# Antibody Fv substitutions against a bacterial DUF4242 domain-containing protein

The site on this bacterial DUF4242 domain-containing protein posed a problem of mixed chemistry. Its helices and loops set methionines, valines and a phenylalanine among lysines and acidic residues, so an antibody had to cover nonpolar surface while accommodating both kinds of charge.

Target sequence: MPKYVIERKVPGVGHSTQEEMQKMAQVSNDVLKKLGGEIQWLESFVTDDSIFCIYVAPNEEIVKKHAQMAGFPVDRILKVETVMDPAFSESAIPGQMASKEKTYDKSIRQ

Starting Fv: VH: EVQLVQSGAEVKKPGASVKVSCKASGYDITFDLMHWVRQAPGQGLEWIGGIFVHFGHAFYRRKFQGRVTMTADTSTSTVYMELSSLRSEDTAVYYCARYDVVLGAFDYWGQGTLVTVSS VL: DVQVTQSPSSLSASVGDRVTITCRSSESLTEDYNLNALSWYLHKPGKAPQLLIYEASNRFSGVPDRFSGSGSGTDFTLTISSLQPEDFATYYCQQSFFRPYTFGQGTKVEIK

Here is the predicted structure of the unmutated complex.
């Protein structure tokens, strides 16, 4: 199932109180419950003036519907084609010899 | 408990603007959706748009796009709707209404504000 | 825009009568998400509208049990099982699944 990154421009959102963020999350969860089990909110990254939300959904239309129902802004919806992390440099290519075992610890993944 | 109290009736000339206020009490409006609905004389109810107060994110019915602005002031628990370039067909009672996401419906309404547009 | 059309536009009834009002949506309100985002409101002149039914069939808090809603998809019904004097009003259905949100044209219930 596809993954999406949604950018929401909300000036000053990074200065929201914990209670305000709790309430925003509750609105999102209430809408997710009404939409059924096909859309999942994984996490959001809250910056000073934007929220970047990570969703798993069958298509971008359900992501738009969730935002419409919640009253949330949607500035961009970006389909994730590939997730790349530090370990990706060591991934085996099909039909080729596997990369050597990595000697680095898990902190490289940060 | 929950109350939405709107500003008083207004008489305006064509081409003017009107700004209607909706003050909430009995709860914190920050995370609710406040919408606006109007009823012209002898007509049914017409949805205008709404605002998510905390985000300041407004969304409007296309026919009002460019003439309507919705804003909120959380420090006074008040939401505003401003309609510009008024015409006689904008004569109506304007309601603010809270949209409850869980219900999917408008659970509380203001008392209405009559706006009369006459030459 | 999604149209919701009420029937009848008006009716005359006596206290104690069963009243049925229908609402038809031009698009299904449950197509992809099992939602019936259709609500019913009571409106009297000079007063704010009052929510009766949300999500097609759920009574709002404080609404008498003589009011019931049913239906799904495109066809919805409000039933008043035994009409009371305070029930003479105009009734509106409203869909909140598609933007713009739209109301039916209203059904005026009058004393006979």
């Amino acid at each position: 199932m596809p993954k999406y990154v949604i950018e929401r421009k909300v000036p000053g959102v990074g200065h929201s109180t914990q209670e305000e963020m709790q309430k925003m999350a509750q609105v999102s969860n209430d809408v997710l419950k009404k939409l059924g089990g096909e859309i999942q909110w994984l996490e959001s990254f809250v910056t000073d003036d934007s929220i970047f939300c990570i969703y798993v959904a069958p298509n971008e239309e359900i992501v738009k519907k969730h935002a419409q129902m919640a009253g949330f802004p949607v500035d961009r919806i970006l389909k994730v084609e590939t997730v790349m992390d530090p370990a990706f440099s060591e991934s085996a290519i099909p039909g080729q010899m596997a990369s050597k075992e990595k000697t680095y610890d898990k902190s490289i993944r940060q | 408990e929950v109350q939405l109290v709107q500003s008083g009736a207004e008489v305006k000339k064509p081409g003017a603007s009107v700004k209607v206020s909706c003050k909430a009490s009995g709860y914190d409006i920050t995370f609710d959706l406040m919408h606006w609905v109007r009823q012209a004389p002898g007509q049914g109810l017409e949805w205008i748009g709404g605002i998510f107060v905390h985000f300041g994110h407004a969304f409007y019915r296309r026919k009002f796009q460019g003439r309507v602005t919705m804003t909120a002031d959380t420090s006074t628990s008040t939401v505003y709707m401003e309609l510009s370039s008024l015409r006689s067909e904008d004569t109506a009672v304007y309601y603010c209404a809270r949209y409850d996401v869980v219900l999917g419906a408008f659970d509380y309404w203001g008392q209405g504000t009559l706006v009369t547009v006459s030459s | 825009d999604v149209q919701v059309t009420q029937s009848p536009s008006s009716l005359s009834a006596s206290v104690g009568d069963r009243v049925t009002i229908t609402c038809r949506s031009s698009e299904s309100l449950t197509e992809d998400y099992n939602l019936n985002a259709l609500s019913w409101y009571l409106h009297k002149p000079g007063k704010a509208p009052q929510l009766l039914i949300y999500e097609a069939s759920n009574r709002f808090s404080g609404v008498p049990d003589r009011f019931s809603g049913s239906g799904s998809g495109t066809d919805f019904t409000l039933t008043i099982s035994s009409l009371q004097p305070e029930d003479f009003a105009t009734y509106y259905c409203q869909q909140s699944f598609f933007r713009p949100y739209t109301f039916g044209q209203g059904t005026k219930v009058e004393i006979k």

Nothing was measured: all structures and binding effects were model predictions. Each mutant was built on the template, the best design up to that point. Numbering is sequential along each chain. Antibody residues are marked VH or VL, and unmarked residues belong to the target.

## VH V101E and VL F97E/F98Y

VH Val101 grazed Asp30, Val31, Lys34 and Met69. VL Phe97 lay against Lys65 and hydrogen-bonded to it through the backbone, while VL Phe98 only brushed it. The predicted effect was negative. No reliable complex emerged, but placing carboxylates near nonpolar surface may have been costly.

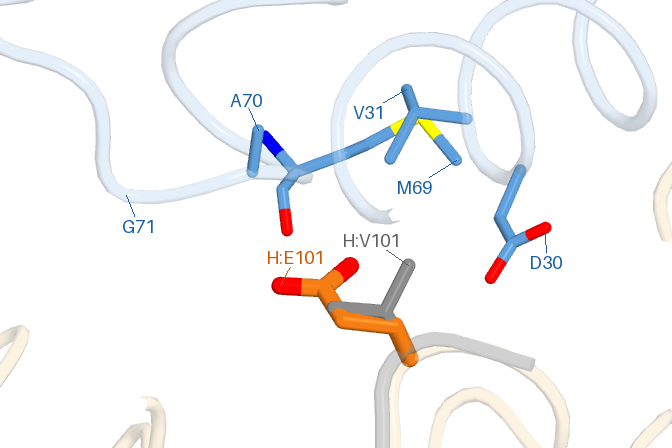
VH V101E near Asp30, Val31 and Met69, with the old side chain gray, the new one orange and target residues blue. The close-ups each come from a single predicted structure, whose polar contacts are dashed; only those that persist from model to model count as bonds in the text.

## VH F31Y and VL L35E/F97E

VH Phe31 rested on Glu20 and Lys23, VL Leu35 on Lys34 and Met69, and VL Phe97 on Lys65. This mutant was expected to be a weaker binder, and its placement was uncertain. Nearby lysines perhaps could not repay the nonpolar packing that the glutamates gave up.

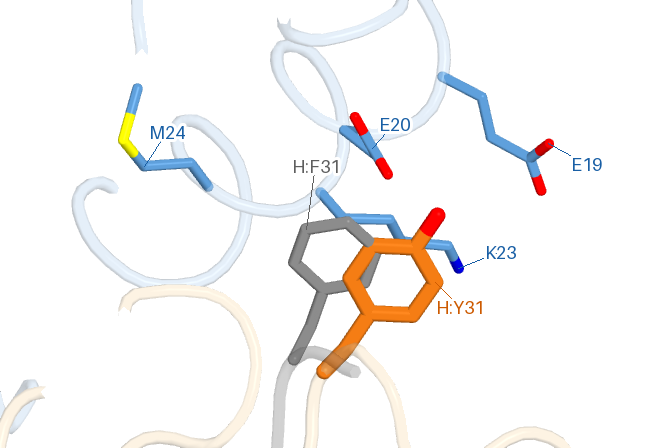
VH F31Y beside Glu20, Lys23 and Met24.

## VL D32K

VL Asp32, in CDR-L1, had no lasting target contact. Lysine left the prediction essentially unchanged and was not kept. It formed a salt bridge with Glu61, whose benefit may have been offset by lost hydration.

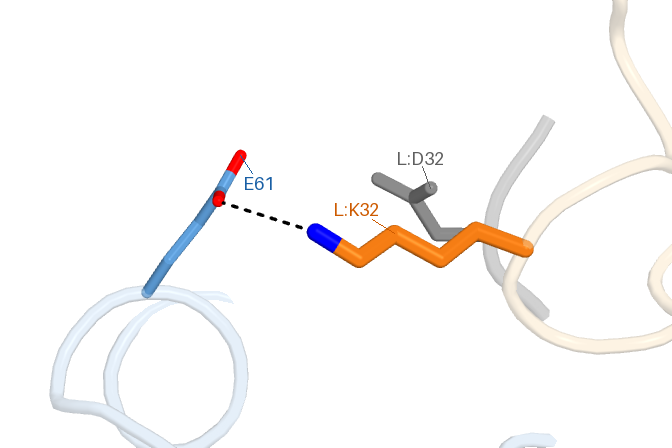
VL D32K with Glu61.

## VH G104E and VL L35V/Y101F

VH Gly104 skimmed Lys34, VL Leu35 contacted Lys34 and Met69, and VL Tyr101 just reached Gln68. The mutant came out behind in the prediction. With no dependable structure, the added charge, shortened side chain and missing hydroxyl all remained possible causes.

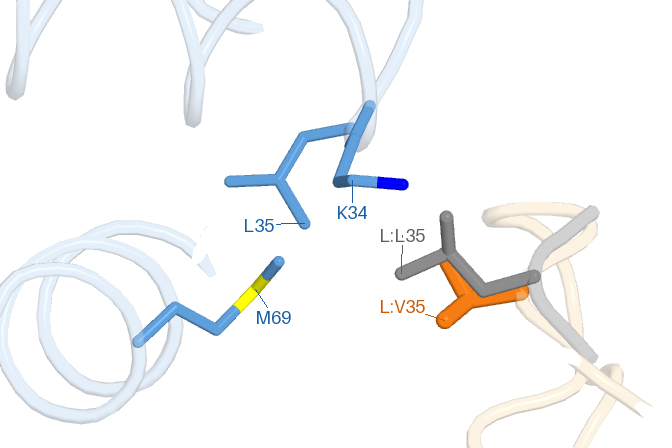
VL L35V facing the target's Lys34, Leu35 and Met69.

## VH L103K and VL F98V/Y101F

VH Leu103, VL Phe98 and VL Tyr101 made only glancing contact with Lys34, Lys65 and Gln68, respectively. The modelled interaction got weaker, and the binding geometry was unresolved. Repulsion between the new lysine and Lys34 was one possibility.

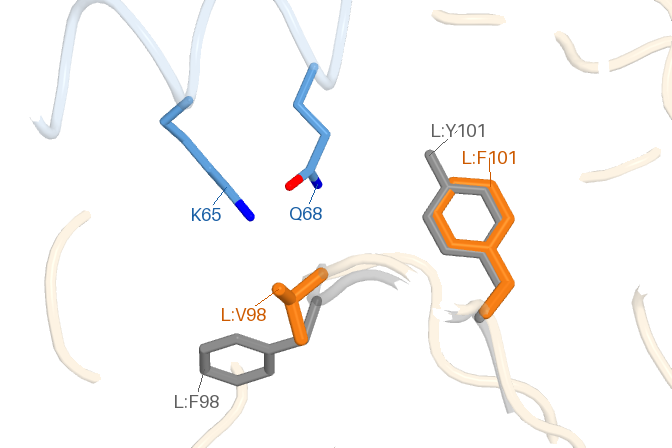
VL F98V/Y101F near Lys65 and Gln68.

## VH V102I

VH Val102, in CDR-H3, sat against Asp30, and its backbone hydrogen-bonded to Lys34. Isoleucine was computed to be unfavorable. Its contacts could not be assigned, but a penalty for one extra carbon suggested limited room.

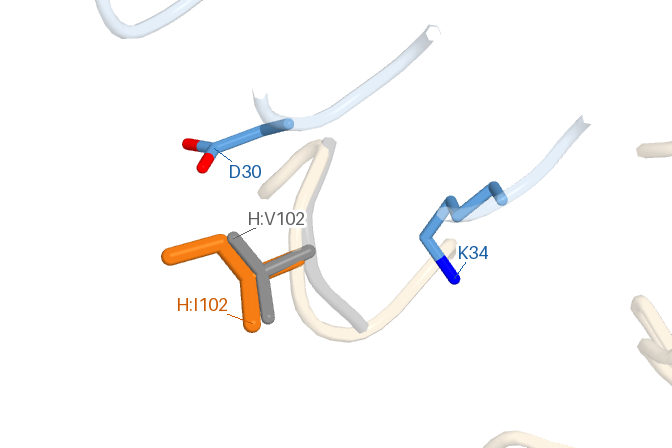
VH V102I beside Asp30 and Lys34.

## VH H54F and VL Y101W

VH His54, in CDR-H2, touched Glu20 and Met24, while VL Tyr101 grazed Gln68. The predicted effect was positive, and both substitutions entered the template. VH Phe54 kept the same partners, whereas VL Trp101 made no persistent contact. A less polar ring plausibly suited Met24, although neither substitution was tested alone.

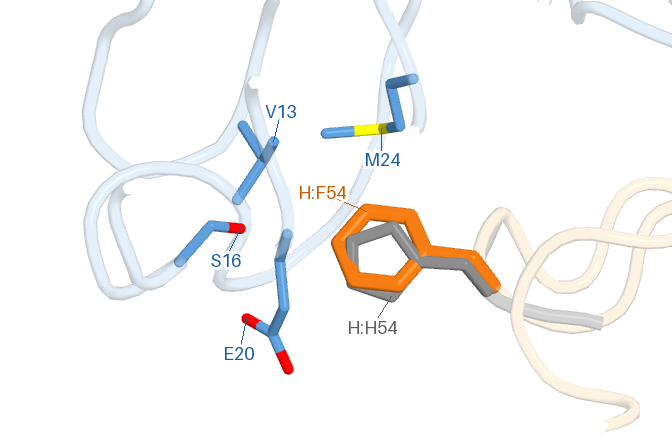
VH H54F near Ser16, Glu20 and Met24.

## VH V101L

In this template, VH Val101 leaned on Val31. Leucine came out level in the prediction and was not retained. It also reached Val27, and CDR-H2 gained contacts with Ile51 and Gly71, but VH Val102 lost its packing against Asp30. These shifts may have cancelled.

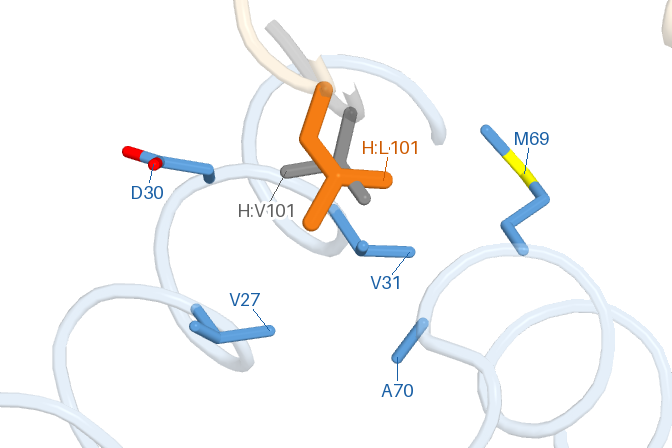
VH V101L among Val27, Asp30 and Val31.

## VH F55D/Y99F

VH Phe55 nestled among Val10, Met24, Phe72 and Pro73, and VH Tyr99 lightly touched Met69. The modelled interaction got much weaker, with no trustworthy arrangement of the complex. Putting a carboxylate in that hydrophobic pocket was the likeliest cause, though the lost tyrosine hydroxyl could have contributed.

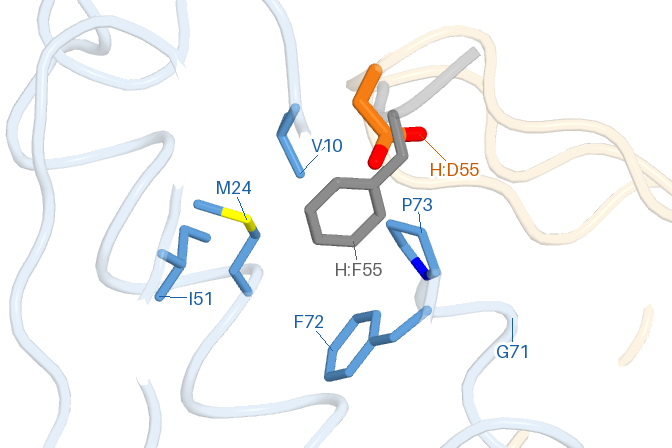
VH F55D with Val10, Met24, Ile51, Phe72 and Pro73.

## VH F52R

VH Phe52 covered Val27, Gly71 and Phe72. With arginine, the Fv was expected to be a much stronger binder, and it became the template. VH Arg52 still lay along Val27 and Gly71 and added a hydrogen bond to the Ala70 backbone. Nearby, VH Leu33 gained contact with Gly71, VH Phe54 with Met21, and VH Phe55 with Ile51. Arginine probably suited this spot because its aliphatic stem preserved packing while its tip satisfied a backbone carbonyl.

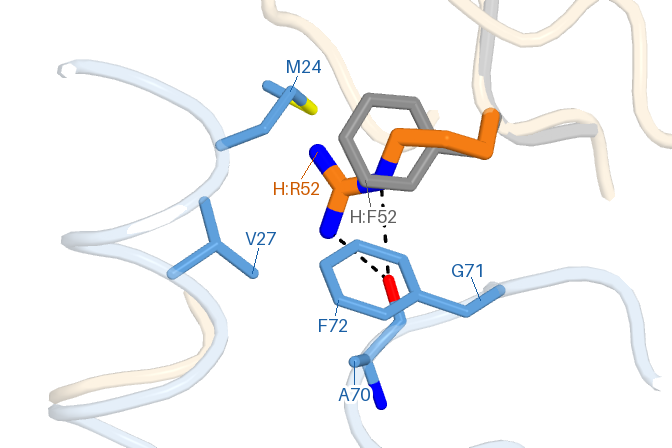
VH F52R beside Val27, Ala70, Gly71 and Phe72.

## VL D32K on the VH Arg52 template

VL Asp32 still lacked a steady partner. The predicted effect of lysine was again neutral, and the template stood. This time no salt bridge formed, suggesting that the pairing with Glu61 was marginal.

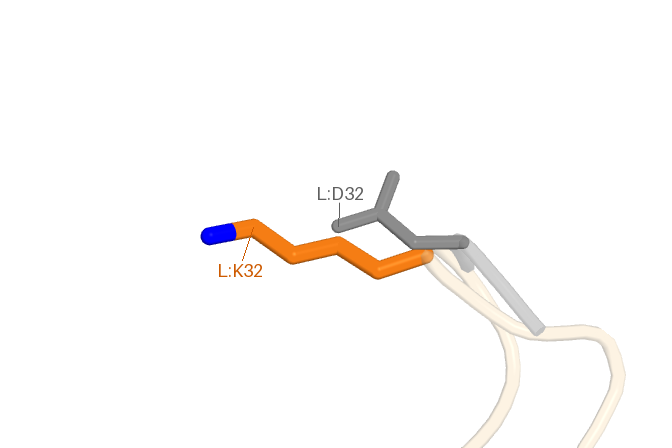
VL D32K, with no target residue close enough to draw.

## VH Y99D

VH Tyr99 made only slight contact with Met69. Aspartate came out behind in the prediction. It found no stable partner, while VH Leu33 lost Gly71 and VH Val101 lost a contact with Val27. The ring may therefore have braced neighboring residues against the target.

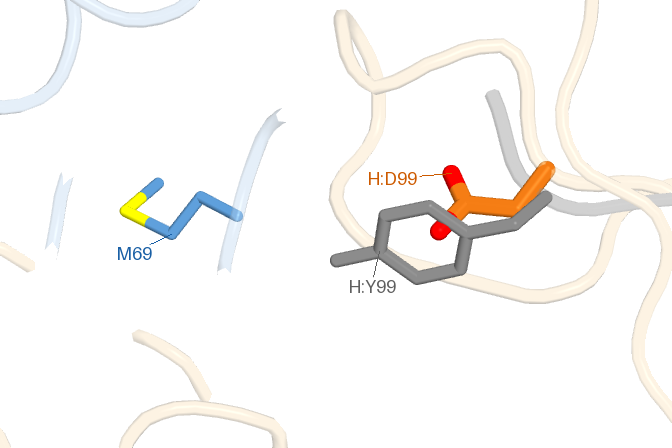
VH Y99D near Met69.

## VH F54L

VH Phe54 lay across Glu20, Met21 and Met24. The modelled interaction hardly changed, so phenylalanine stayed. Leucine held Glu20 and Met24 but not Met21, and VH Arg52 picked up Met24. An aromatic ring seemed dispensable if the side chain remained hydrophobic.

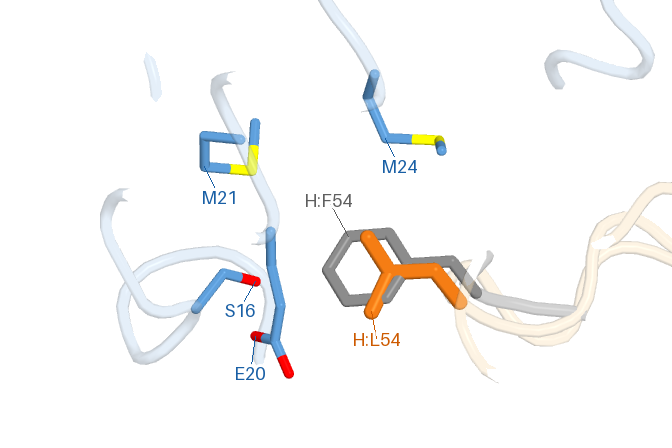
VH F54L with Glu20, Met21 and Met24.

## VH F55I and VL L35I/F97W

VH Phe55 occupied the pocket that included Ile51, VL Leu35 met Lys34 and Met69, and VL Phe97 engaged Lys65. The combination was computed to be unfavorable. VH Ile55 fell short of Ile51, and other VH contacts with Met21, Val27 and Gly71 disappeared. VL Ile35 traded Met69 for the target's Leu35, while VL Trp97 added both. Poorer pocket filling may have outweighed the broader tryptophan contact.

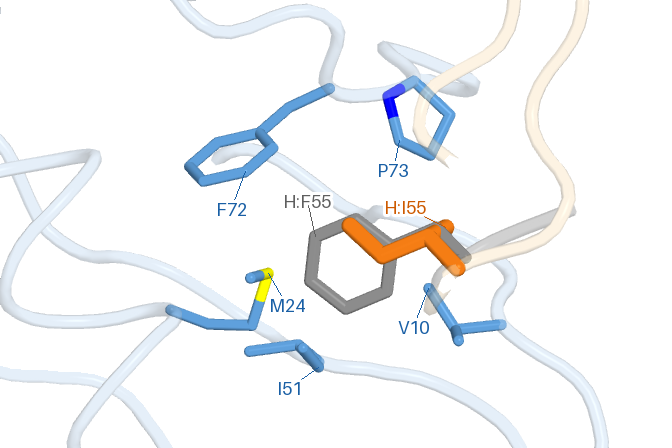
VH F55I among Val10, Met24, Ile51, Phe72 and Pro73.

## VH G104L and VL D32K/W101Y

VH Gly104 scarcely reached Lys34, and neither VL Asp32 nor VL Trp101 consistently touched the target. The mutant came out ahead in the prediction and became the template. VH Leu104 pressed against Lys34, VL Lys32 formed a salt bridge with Glu61, and the restored VL Tyr101 had no steady partner. VL Tyr33 gained Lys65, although VH Phe59 lost Gly71 and VH Val101 lost Val27. Because VL D32K alone had been neutral, leucine covering the hydrocarbon part of Lys34 was a plausible explanation, but no mutant isolated it.

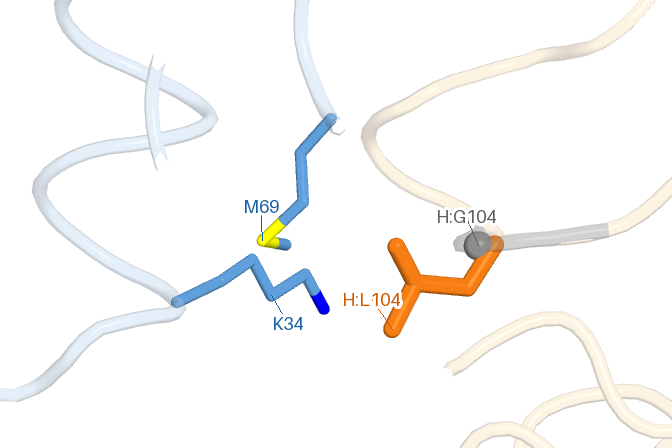
VH G104L near Lys34 and Met69.

## VH L33D and VL F98K

VH Leu33 rested on Gly71, and VL Phe98 brushed Lys65. The predicted effect was strongly negative. VH Asp33 only skimmed Ala70 and Gly71, VL Lys98 stayed near Lys65, and VL Phe97 lost its packing there. New VH contacts with Ser16 and Val27 did not compensate. A carboxylate near backbone carbonyls and a lysine near another lysine could each have been costly.

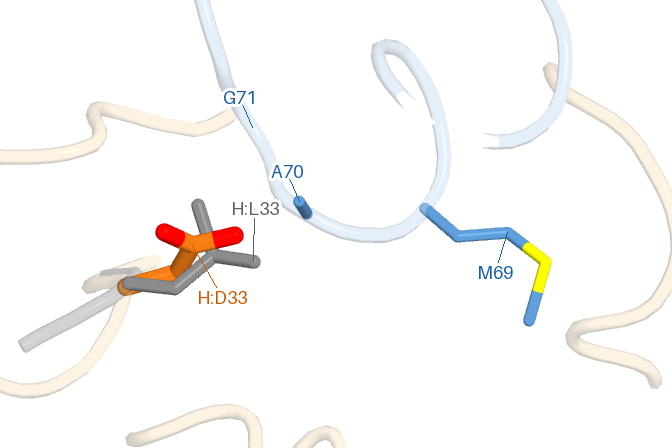
VH L33D beside Met69, Ala70 and Gly71.

## VL R99Q

VL Arg99 lay against Gln68 and hydrogen-bonded to its backbone. Glutamine was computed to be about equivalent and was not adopted. The packing survived without the hydrogen bond, which suggested that this bond contributed little.

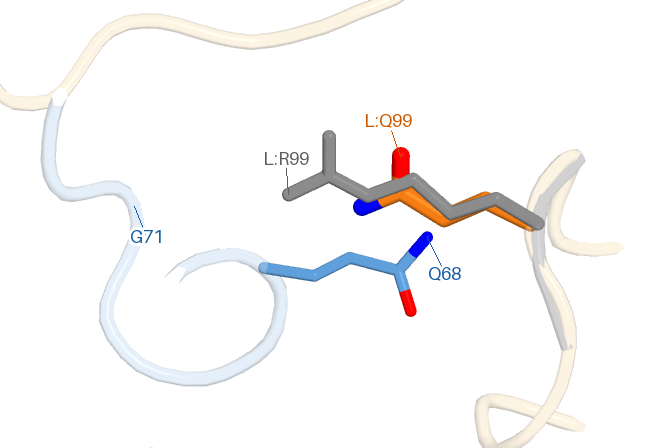
VL R99Q near Gln68 and Gly71.

## What the predictions favored

The best design carried VH F52R/H54F/G104L and VL D32K. It came out far ahead of the start in the prediction, with a confidently modelled interface.

Final Fv: VH: EVQLVQSGAEVKKPGASVKVSCKASGYDITFDLMHWVRQAPGQGLEWIGGIRVFFGHAFYRRKFQGRVTMTADTSTSTVYMELSSLRSEDTAVYYCARYDVVLLAFDYWGQGTLVTVSS VL: DVQVTQSPSSLSASVGDRVTITCRSSESLTEKYNLNALSWYLHKPGKAPQLLIYEASNRFSGVPDRFSGSGSGTDFTLTISSLQPEDFATYYCQQSFFRPYTFGQGTKVEIK

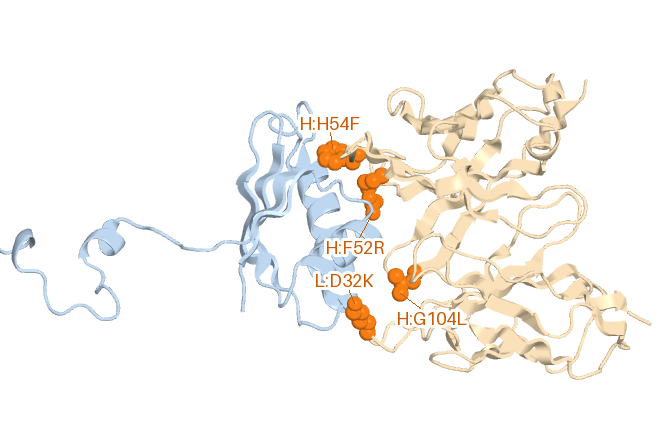
The whole complex, with the target pale blue, the Fv pale orange and side chains that differ from the start as orange spheres.

The predictions favored an interface anchored by CDR-H2. That meant phenylalanine at VH 55 in the pocket of Val10, Met24, Ile51, Phe72 and Pro73, arginine at VH 52 reaching the Ala70 backbone, and phenylalanine or leucine at VH 54 over Met24. Valine was preferred to isoleucine at VH 102.

Around this core, the best design placed nonpolar side chains against Gly71 (VH Leu33), Lys34 (VH Leu104 and VL Leu35) and Lys65 (VL Phe97), while VL Glu55 paired with the charge of Lys34. The salt bridge from VL 32 and the hydrogen bond from VL 99 appeared optional.

The main thing to avoid was a carboxylate in place of a hydrophobic or aromatic residue, even beside a target lysine. Every mutant with such a change was predicted to bind more weakly, although most also carried other substitutions.